Substitutions in an antibody Fv against a response regulator

The target is a response regulator from Flavobacteriaceae bacterium HL-DH10.

Target sequence: MNLKNNIIMIVDDNEFDLYITSRLIQSNRLADEVLEFDSGQLAINYLELNKDNILKLPRLIFLDIYMPLMNGFQFIEQFKGLPTKVKDYCKICIVSSTIDDKYIYKAKVEENINLFTSKPITVDYIKSVL

Starting Fv, numbered sequentially along each chain: VH: QVKLQQSGAEFVKAGASVKLSCKTSGYTFTSFFMHWVKQSPGQGLEWIGEIEPYNGEANYNQKFKGKATLTVDKSSSTAYMHLNSLTSEDSAVYYCTSIDRDGISWGQGTTVTVSS VL: DIELTQSPLSLPVSLGDQASISCTSSQSLLNSRGRNLLHWYLQKPGQSPKLLIYTASNRASGVPDRFSGSGSGTDFTLKISRVEAADLGIYFCSQLGPYPVTFGGGTKLEIK

Predicted starting complex, target first:
Amino acid sequence: MNLKNNIIMIVDDNEFDLYITSRLIQSNRLADEVLEFDSGQLAINYLELNKDNILKLPRLIFLDIYMPLMNGFQFIEQFKGLPTKVKDYCKICIVSSTIDDKYIYKAKVEENINLFTSKPITVDYIKSVL
Amino acid sequence: QVKLQQSGAEFVKAGASVKLSCKTSGYTFTSFFMHWVKQSPGQGLEWIGEIEPYNGEANYNQKFKGKATLTVDKSSSTAYMHLNSLTSEDSAVYYCTSIDRDGISWGQGTTVTVSS
Amino acid sequence: DIELTQSPLSLPVSLGDQASISCTSSQSLLNSRGRNLLHWYLQKPGQSPKLLIYTASNRASGVPDRFSGSGSGTDFTLKISRVEAADLGIYFCSQLGPYPVTFGGGTKLEIK
């Protein structure tokens, strides 16, 4: 079936979570490239820099909601300011150690994000959202 | 509670093989690599290799290729290491560990003693 | 293979002393995000190793704040501000960067 996703991006300030999620994706050949960012701002900067080059954009973004400097909703707010072609191509999945019903409601209703998972991310889950 | 429970001590003759086990509980077995480490008498630590438990692929330290074979059983959340053609140099304590996760856990170790 | 050289090999102390243990890597352990892939473990007598410090300076869960890690690139230090009896054992550094995973030779912290 489909799809293949050539690039998966992971945005998470926890180095172990970045490391293991990236290794699971690579070891199971779920993407051609994994982009790892420990800062939401750096991830946004990457998307802005590459907004005119679809081949450098991630098809799927795993986004940790509870980052201390820029939480995931602040990331989503800046993501909304990107060109429509970037927003249509990049699919965001929210990741959290704990999921608050308030954050789920806000993401679905206000931001139209419907992909959520808890840590640890599993290979079966990644396959299900590709 | 994360637990890595290793099989009991092995007392074997040179030339024999052993299969060590590491049964896990308290975490998602398939989300983390399982590593094996050898601790020789006099305390050097050597990484033997790792196995990705979802797909069963293993990566080995070149020193242990041909000596060790790593496998998993997902249904029982258990990792295994087979050591073949044992010599006195294989006498050591062997650990399983998830060294690539926050809250790292090591098994209690399995002592292998090889007699000539 | 990356070699990790620990110093000293044996560190006799009195309880309450500060202790300092060095780990030097044959190659830089900085990754592209500026994190040092260097970890510290303590192995108490008769026990398996336990993580103390990850990525050079972060204390693992449950580790007292008298333990601290510092350093970058190739040179790293573990410090214990006030040694307690529970701190005695063998300290290892390890790198989880380029394969194979490697360990330092160990530093035995013991009572004078």

All structures and shifts in binding here are computed predictions, not measurements.

Round 1. Given heavy I99->L / heavy D100->E / light N31->V, the model expects weaker binding than the starting baseline. Heavy L99 only grazes target F16, as isoleucine did, and heavy E100 gives up the packing against target Y19. Valine cannot keep light N31's hydrogen bond to target E15, which also loses its salt bridge to light R33. Stripping that carboxylate of partners may be part of the cost.

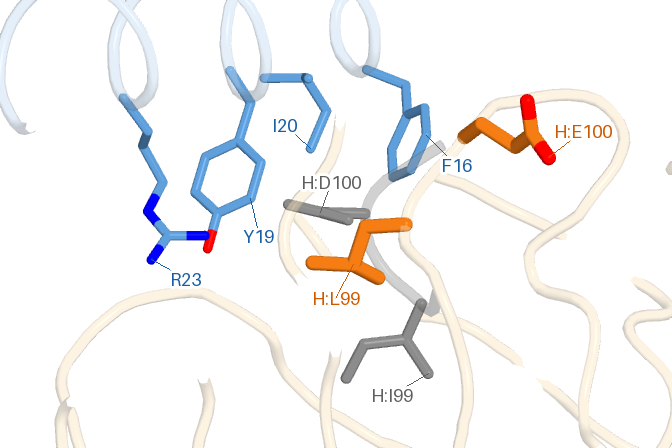
Heavy D100->E / heavy I99->L, old binder overlaid on the new pose, with old side chains gray, new ones orange and target F16, Y19, I20 and R23 blue. Only one of the repeated predictions is pictured each time, with dashes for its possible hydrogen bonds; the description keeps to bonds found in a majority of the models.

Round 2. Note on heavy E52->N / heavy I99->V / light R35->K: predicted binding goes up. Heavy N52 trades contact with target L24 for hydrogen bonds to target S27 and N28. Heavy V99, though smaller, nestles against target F16, Y19 and I20, while light K35 keeps arginine's contacts with target E15 and D38. The heavy substitutions look the likelier contributors, but neither is isolated. All three enter the baseline.

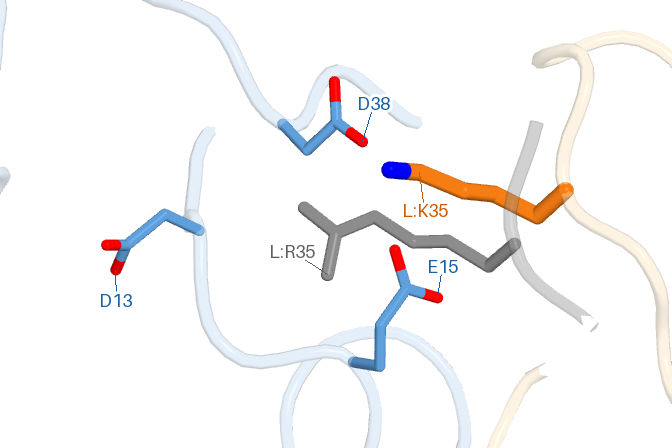
Light R35->K beside target D13, E15 and D38.

Round 3. Against the baseline, heavy N52->D / heavy R101->S / light R33->N is predicted to make a far poorer binder. Heavy D52 loses the bonds to target S27 and N28. Heavy S101 touches target P120 but drops arginine's links to target D17 and S97. Neutral light N33 bonds to the backbone of target E36, probably a poor exchange for salt bridges to target E15, E36 and D38. The baseline stands.

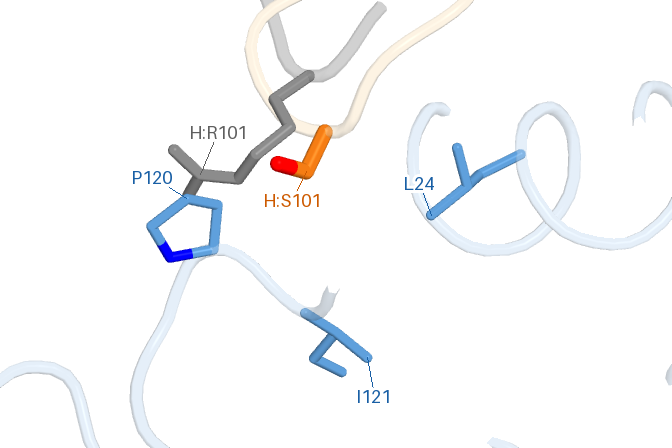
Heavy R101->S with target L24, P120 and I121, old binder overlaid on the new pose.

Round 4. Carrying heavy N59->S / light R33->Y / light Y54->H, the Fv is expected to attach less firmly. Light Y33 lies against target L18, E36 and D38 without the salt bridges, suggesting that packing cannot replace charge on this acidic patch. Light H54 keeps target F16 but loses E15, and heavy S59 gives up a faint contact with target R23. None is kept.

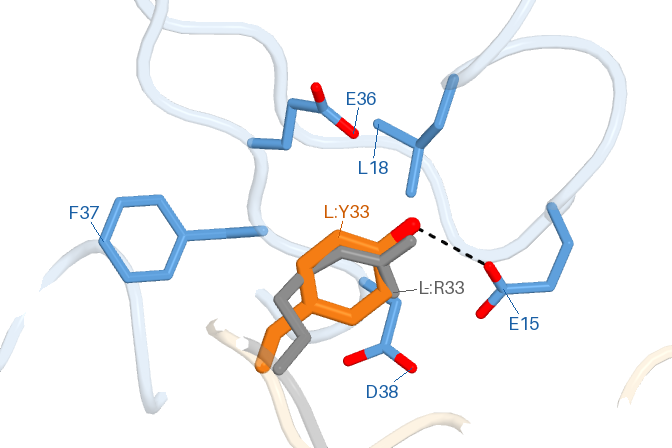
Light R33->Y among target E15, L18, E36, F37 and D38.

Round 5. Given heavy S31->A / heavy F32->H / heavy N55->R, the model expects essentially unaltered binding. Heavy A31 loses a hydrogen bond to the backbone of target I121, and heavy H32 keeps target I20 but leaves P120. Heavy R55 forfeits bonds to target S27 and N28 and brings positive charge near target R29. New contacts, heavy T28 with target P120 and the heavy R101 backbone with target N14, may compensate. The baseline stays.

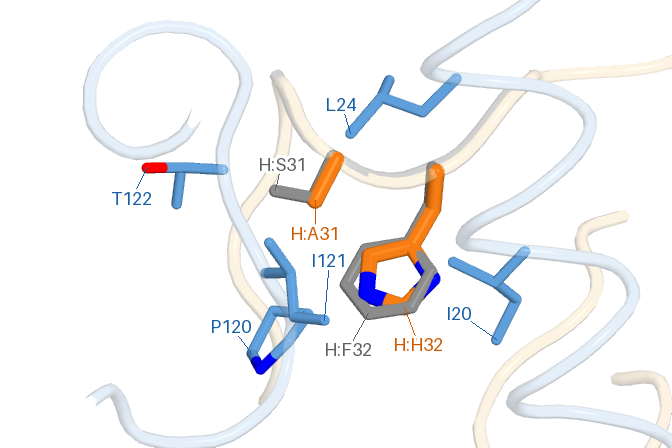
Heavy S31->A / heavy F32->H near target I20, P120 and I121.

Round 6. Note on heavy Y54->L / heavy G103->P / light Y99->M: predicted binding falls sharply. Heavy L54 retains target V123 but has no hydroxyl for target D124 and K127, a plausible source of the loss. Light M99 cannot reproduce tyrosine's hydrogen bond to target R23. Heavy P103 loses a slight contact with target F16 and may constrain its loop. All are dropped.

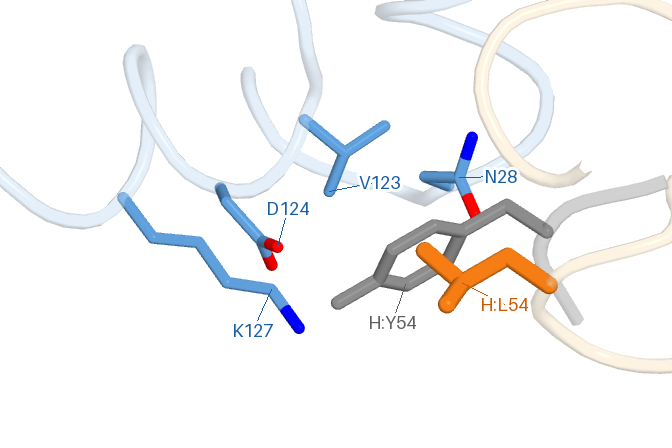
Heavy Y54->L with target N28, V123, D124 and K127.

Round 7. Against the baseline, heavy Y54->R / heavy E57->D / light R33->Q is predicted to leave a much poorer binder. The model cannot place it reliably, so its contacts are unknown. Chemically, it puts positive charge near target K127, shortens the acid that reached target R29 and neutralizes a partner of the target's acidic patch. Any of these could matter, and the baseline holds.

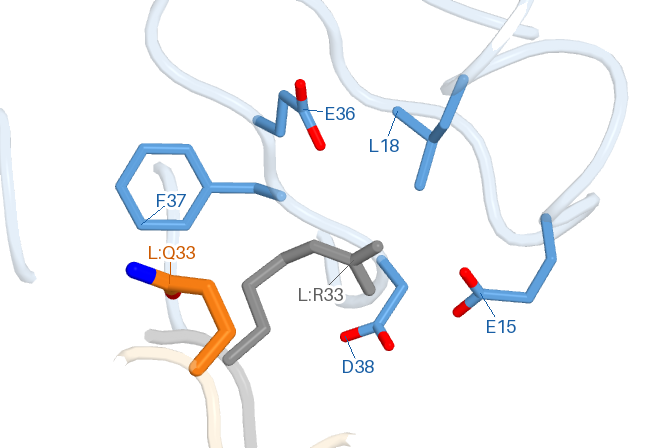
Light R33->Q overlaid on the earlier pose, near target E15, E36 and D38.

Round 8. Carrying heavy N59->G / light Y54->M / light Y99->F, the Fv is expected to attach about as firmly. Light F99 rests against target R23 instead of hydrogen bonding to it, light M54 keeps target F16 but not E15, and heavy G59 loses only a marginal touch on target R23. Light R33 and K35 both lose their salt bridges to target D38, perhaps offset by added packing against target F16 and L18. The baseline is retained.

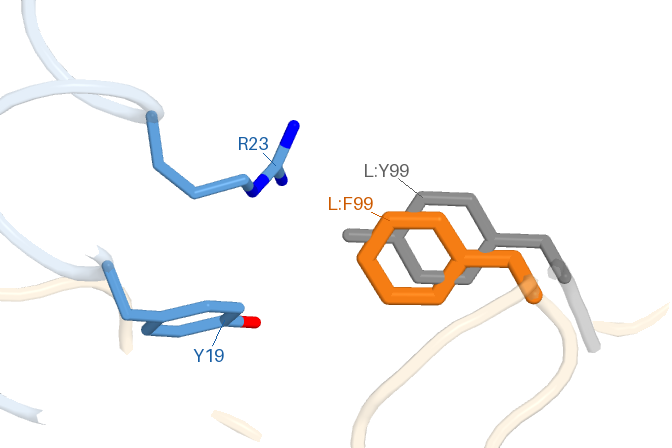
Light Y99->F beside target Y19 and R23.

Round 9. Given light Y54->N / light T55->I / light Y99->A, the model expects little change in binding. Light N54 keeps target F16 and lets go of E15, which light I55 now meets more fully than threonine did. Light A99 leaves target R23 altogether, so the tyrosine's hydrogen bond appears dispensable in this setting. Nothing is carried forward.

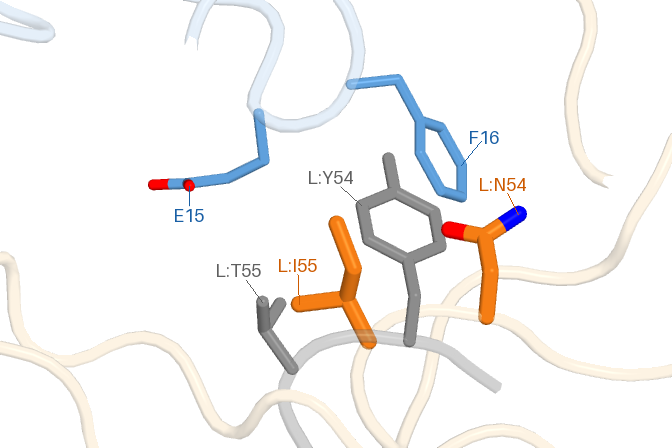
Light Y54->N / light T55->I with target E15 and F16.

Round 10. Note on heavy S31->A / heavy N52->D / heavy D100->H: predicted binding roughly stays put. Heavy A31 again loses the bond to target I121, and heavy H100 skims target F16 and I20 as aspartate did. Unlike in round 3, heavy D52 keeps the hydrogen bonds to target S27 and N28, so aspartate seems acceptable there in some contexts. The baseline is unchanged.

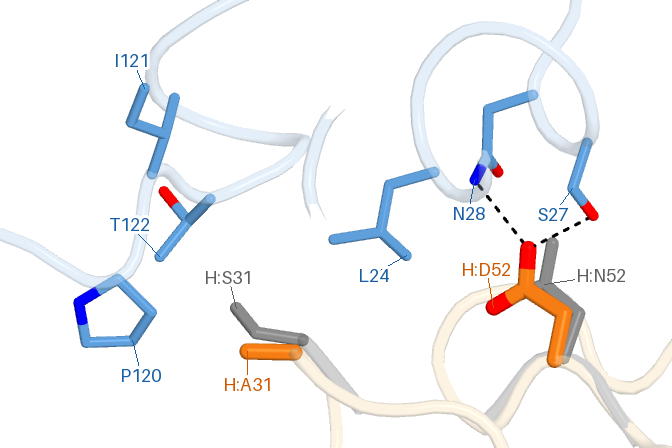
Heavy S31->A / heavy N52->D near target S27, N28, P120 and I121.

Round 11. Against the baseline, heavy E50->L / heavy R101->K / light L96->P is predicted to give a far weaker binder. No dependable structure emerges to explain why. In the baseline, heavy E50 pairs with target R23, heavy R101 pairs with target D17, and light L96 leans on target Y19. Leucine cannot form a salt bridge and proline may distort the light loop, but blame cannot be assigned. The set is discarded.

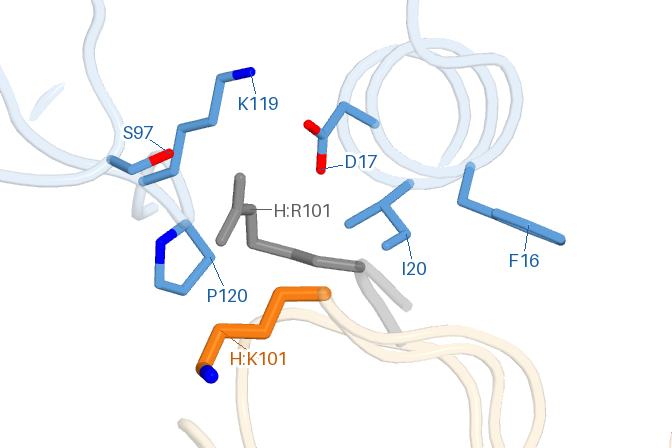
Heavy R101->K overlaid on the earlier pose, near target D17, S97 and K119.

Round 12. Carrying heavy F32->H / heavy R101->H / light P98->Q, the Fv is expected to attach more firmly. Heavy H101 replaces the salt bridge to target D17 with a hydrogen bond, loses target S97 and bonds through its backbone to target N14. Being mostly neutral, histidine plausibly relieves repulsion from target K119. Heavy H32 keeps target I20 as heavy T28 takes over target P120, and heavy H35 gains a hydrogen bond to target Y19. Light Q98, like proline, makes no lasting contact. Credit cannot be divided, and all three join the baseline.

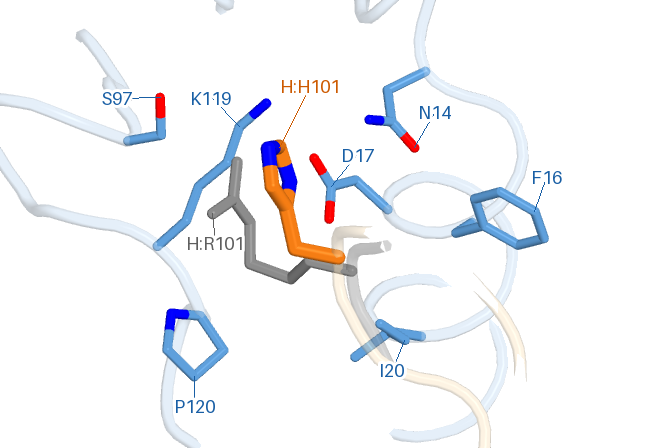
Heavy R101->H among target N14, D17, S97 and K119.

Round 13. Given heavy Y54->F / heavy N55->H / light R33->M, the model expects greatly diminished binding. Heavy F54 still meets target V123 but lacks the hydroxyl that bonded to target D124 and K127. Heavy H55 touches target N28 without asparagine's hydrogen bonds, and light M33 exchanges salt bridges for packing against target L18, E36 and F37. Mere contact seems inadequate at these polar sites. The baseline stands.

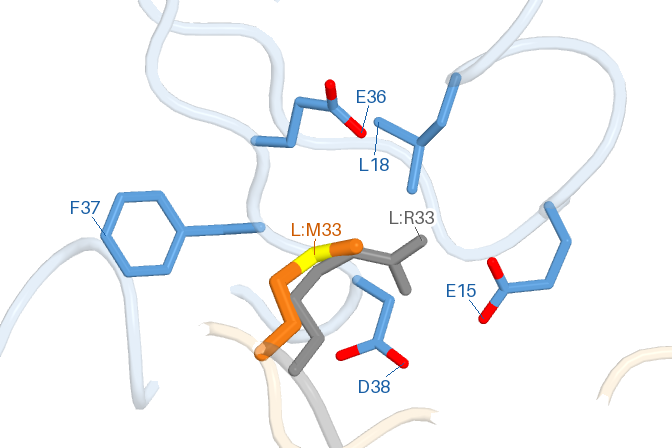
Light R33->M with target E15, L18, E36, F37 and D38.

Round 14. Note on heavy S31->T / heavy F33->K / light Y99->W: predicted binding drops steeply. The modelled complex is too uncertain to read. In the baseline, heavy F33 lies against target R23 and S27, so lysine may introduce repulsion from that arginine. Tryptophan could crowd the same target residue, and threonine adds bulk beside target P120. None is adopted.

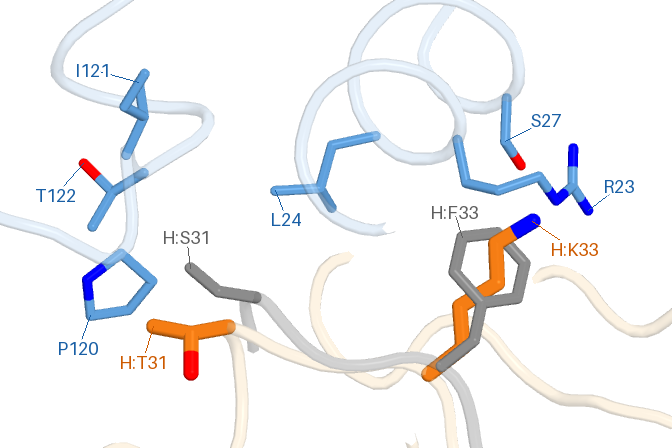
Heavy S31->T / heavy F33->K overlaid on the earlier pose, near target R23, S27, P120 and I121.

Round 15. Against the baseline, heavy D100->S / heavy H101->F / light R33->N is predicted to make a poorer binder. Heavy S100 remains peripheral to target F16 and I20. Heavy F101 keeps its backbone bond to target N14 but cannot hydrogen bond to target D17, and light N33 again swaps salt bridges for a bond to the backbone of target E36. These polar losses probably outweigh a new salt bridge from light K35 to target E15. The baseline stays.

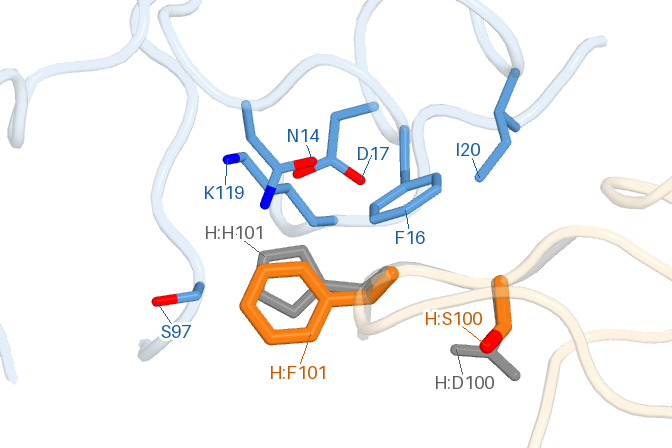
Heavy H101->F / heavy D100->S near target N14, F16, D17 and I20.

The best design is the round 12 baseline, carrying heavy F32->H / heavy E52->N / heavy I99->V / heavy R101->H / light R35->K / light P98->Q. It is predicted to bind better than the starting Fv, with a confidently modelled interface.

Final sequence: VH: QVKLQQSGAEFVKAGASVKLSCKTSGYTFTSHFMHWVKQSPGQGLEWIGEINPYNGEANYNQKFKGKATLTVDKSSSTAYMHLNSLTSEDSAVYYCTSVDHDGISWGQGTTVTVSS VL: DIELTQSPLSLPVSLGDQASISCTSSQSLLNSRGKNLLHWYLQKPGQSPKLLIYTASNRASGVPDRFSGSGSGTDFTLKISRVEAADLGIYFCSQLGQYPVTFGGGTKLEIK

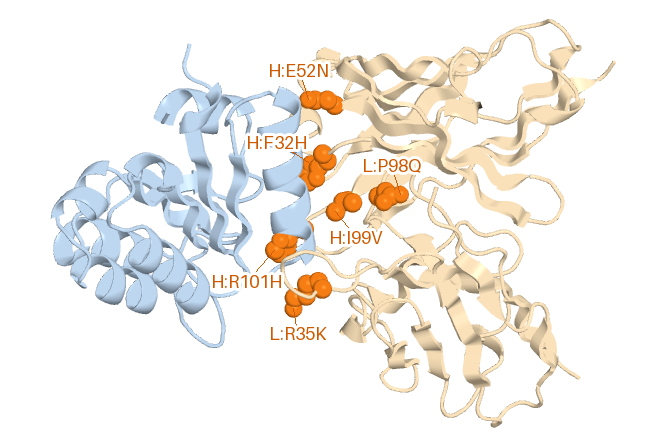
The whole final complex, target pale blue and binder pale orange, with side chains that differ from the start as orange spheres.

The predictions most consistently favor arginine at light 33, facing target E15, E36 and D38, and tyrosine at heavy 54, whose ring meets target V123 while its hydroxyl reaches D124 and K127. Every round replacing either fares worse, although always with other substitutions present.

They also favor a compact hydrophobic residue at heavy 99 for target F16, Y19 and I20, short hydrogen-bonding side chains at heavy 52 and, less strictly, heavy 55 for target S27 and N28, and histidine at heavy 101 between target D17 and K119. Heavy F33 and E50 at target R23, and heavy E57 at target R29, look worth preserving, on less direct evidence. Heavy 31, 59 and 100 and light 54 and 99 appear more forgiving. The changes to avoid are trading the main salt bridges and hydrogen bonds for packing alone and, more tentatively, putting positive charge beside target R23 or new prolines in the binding loops.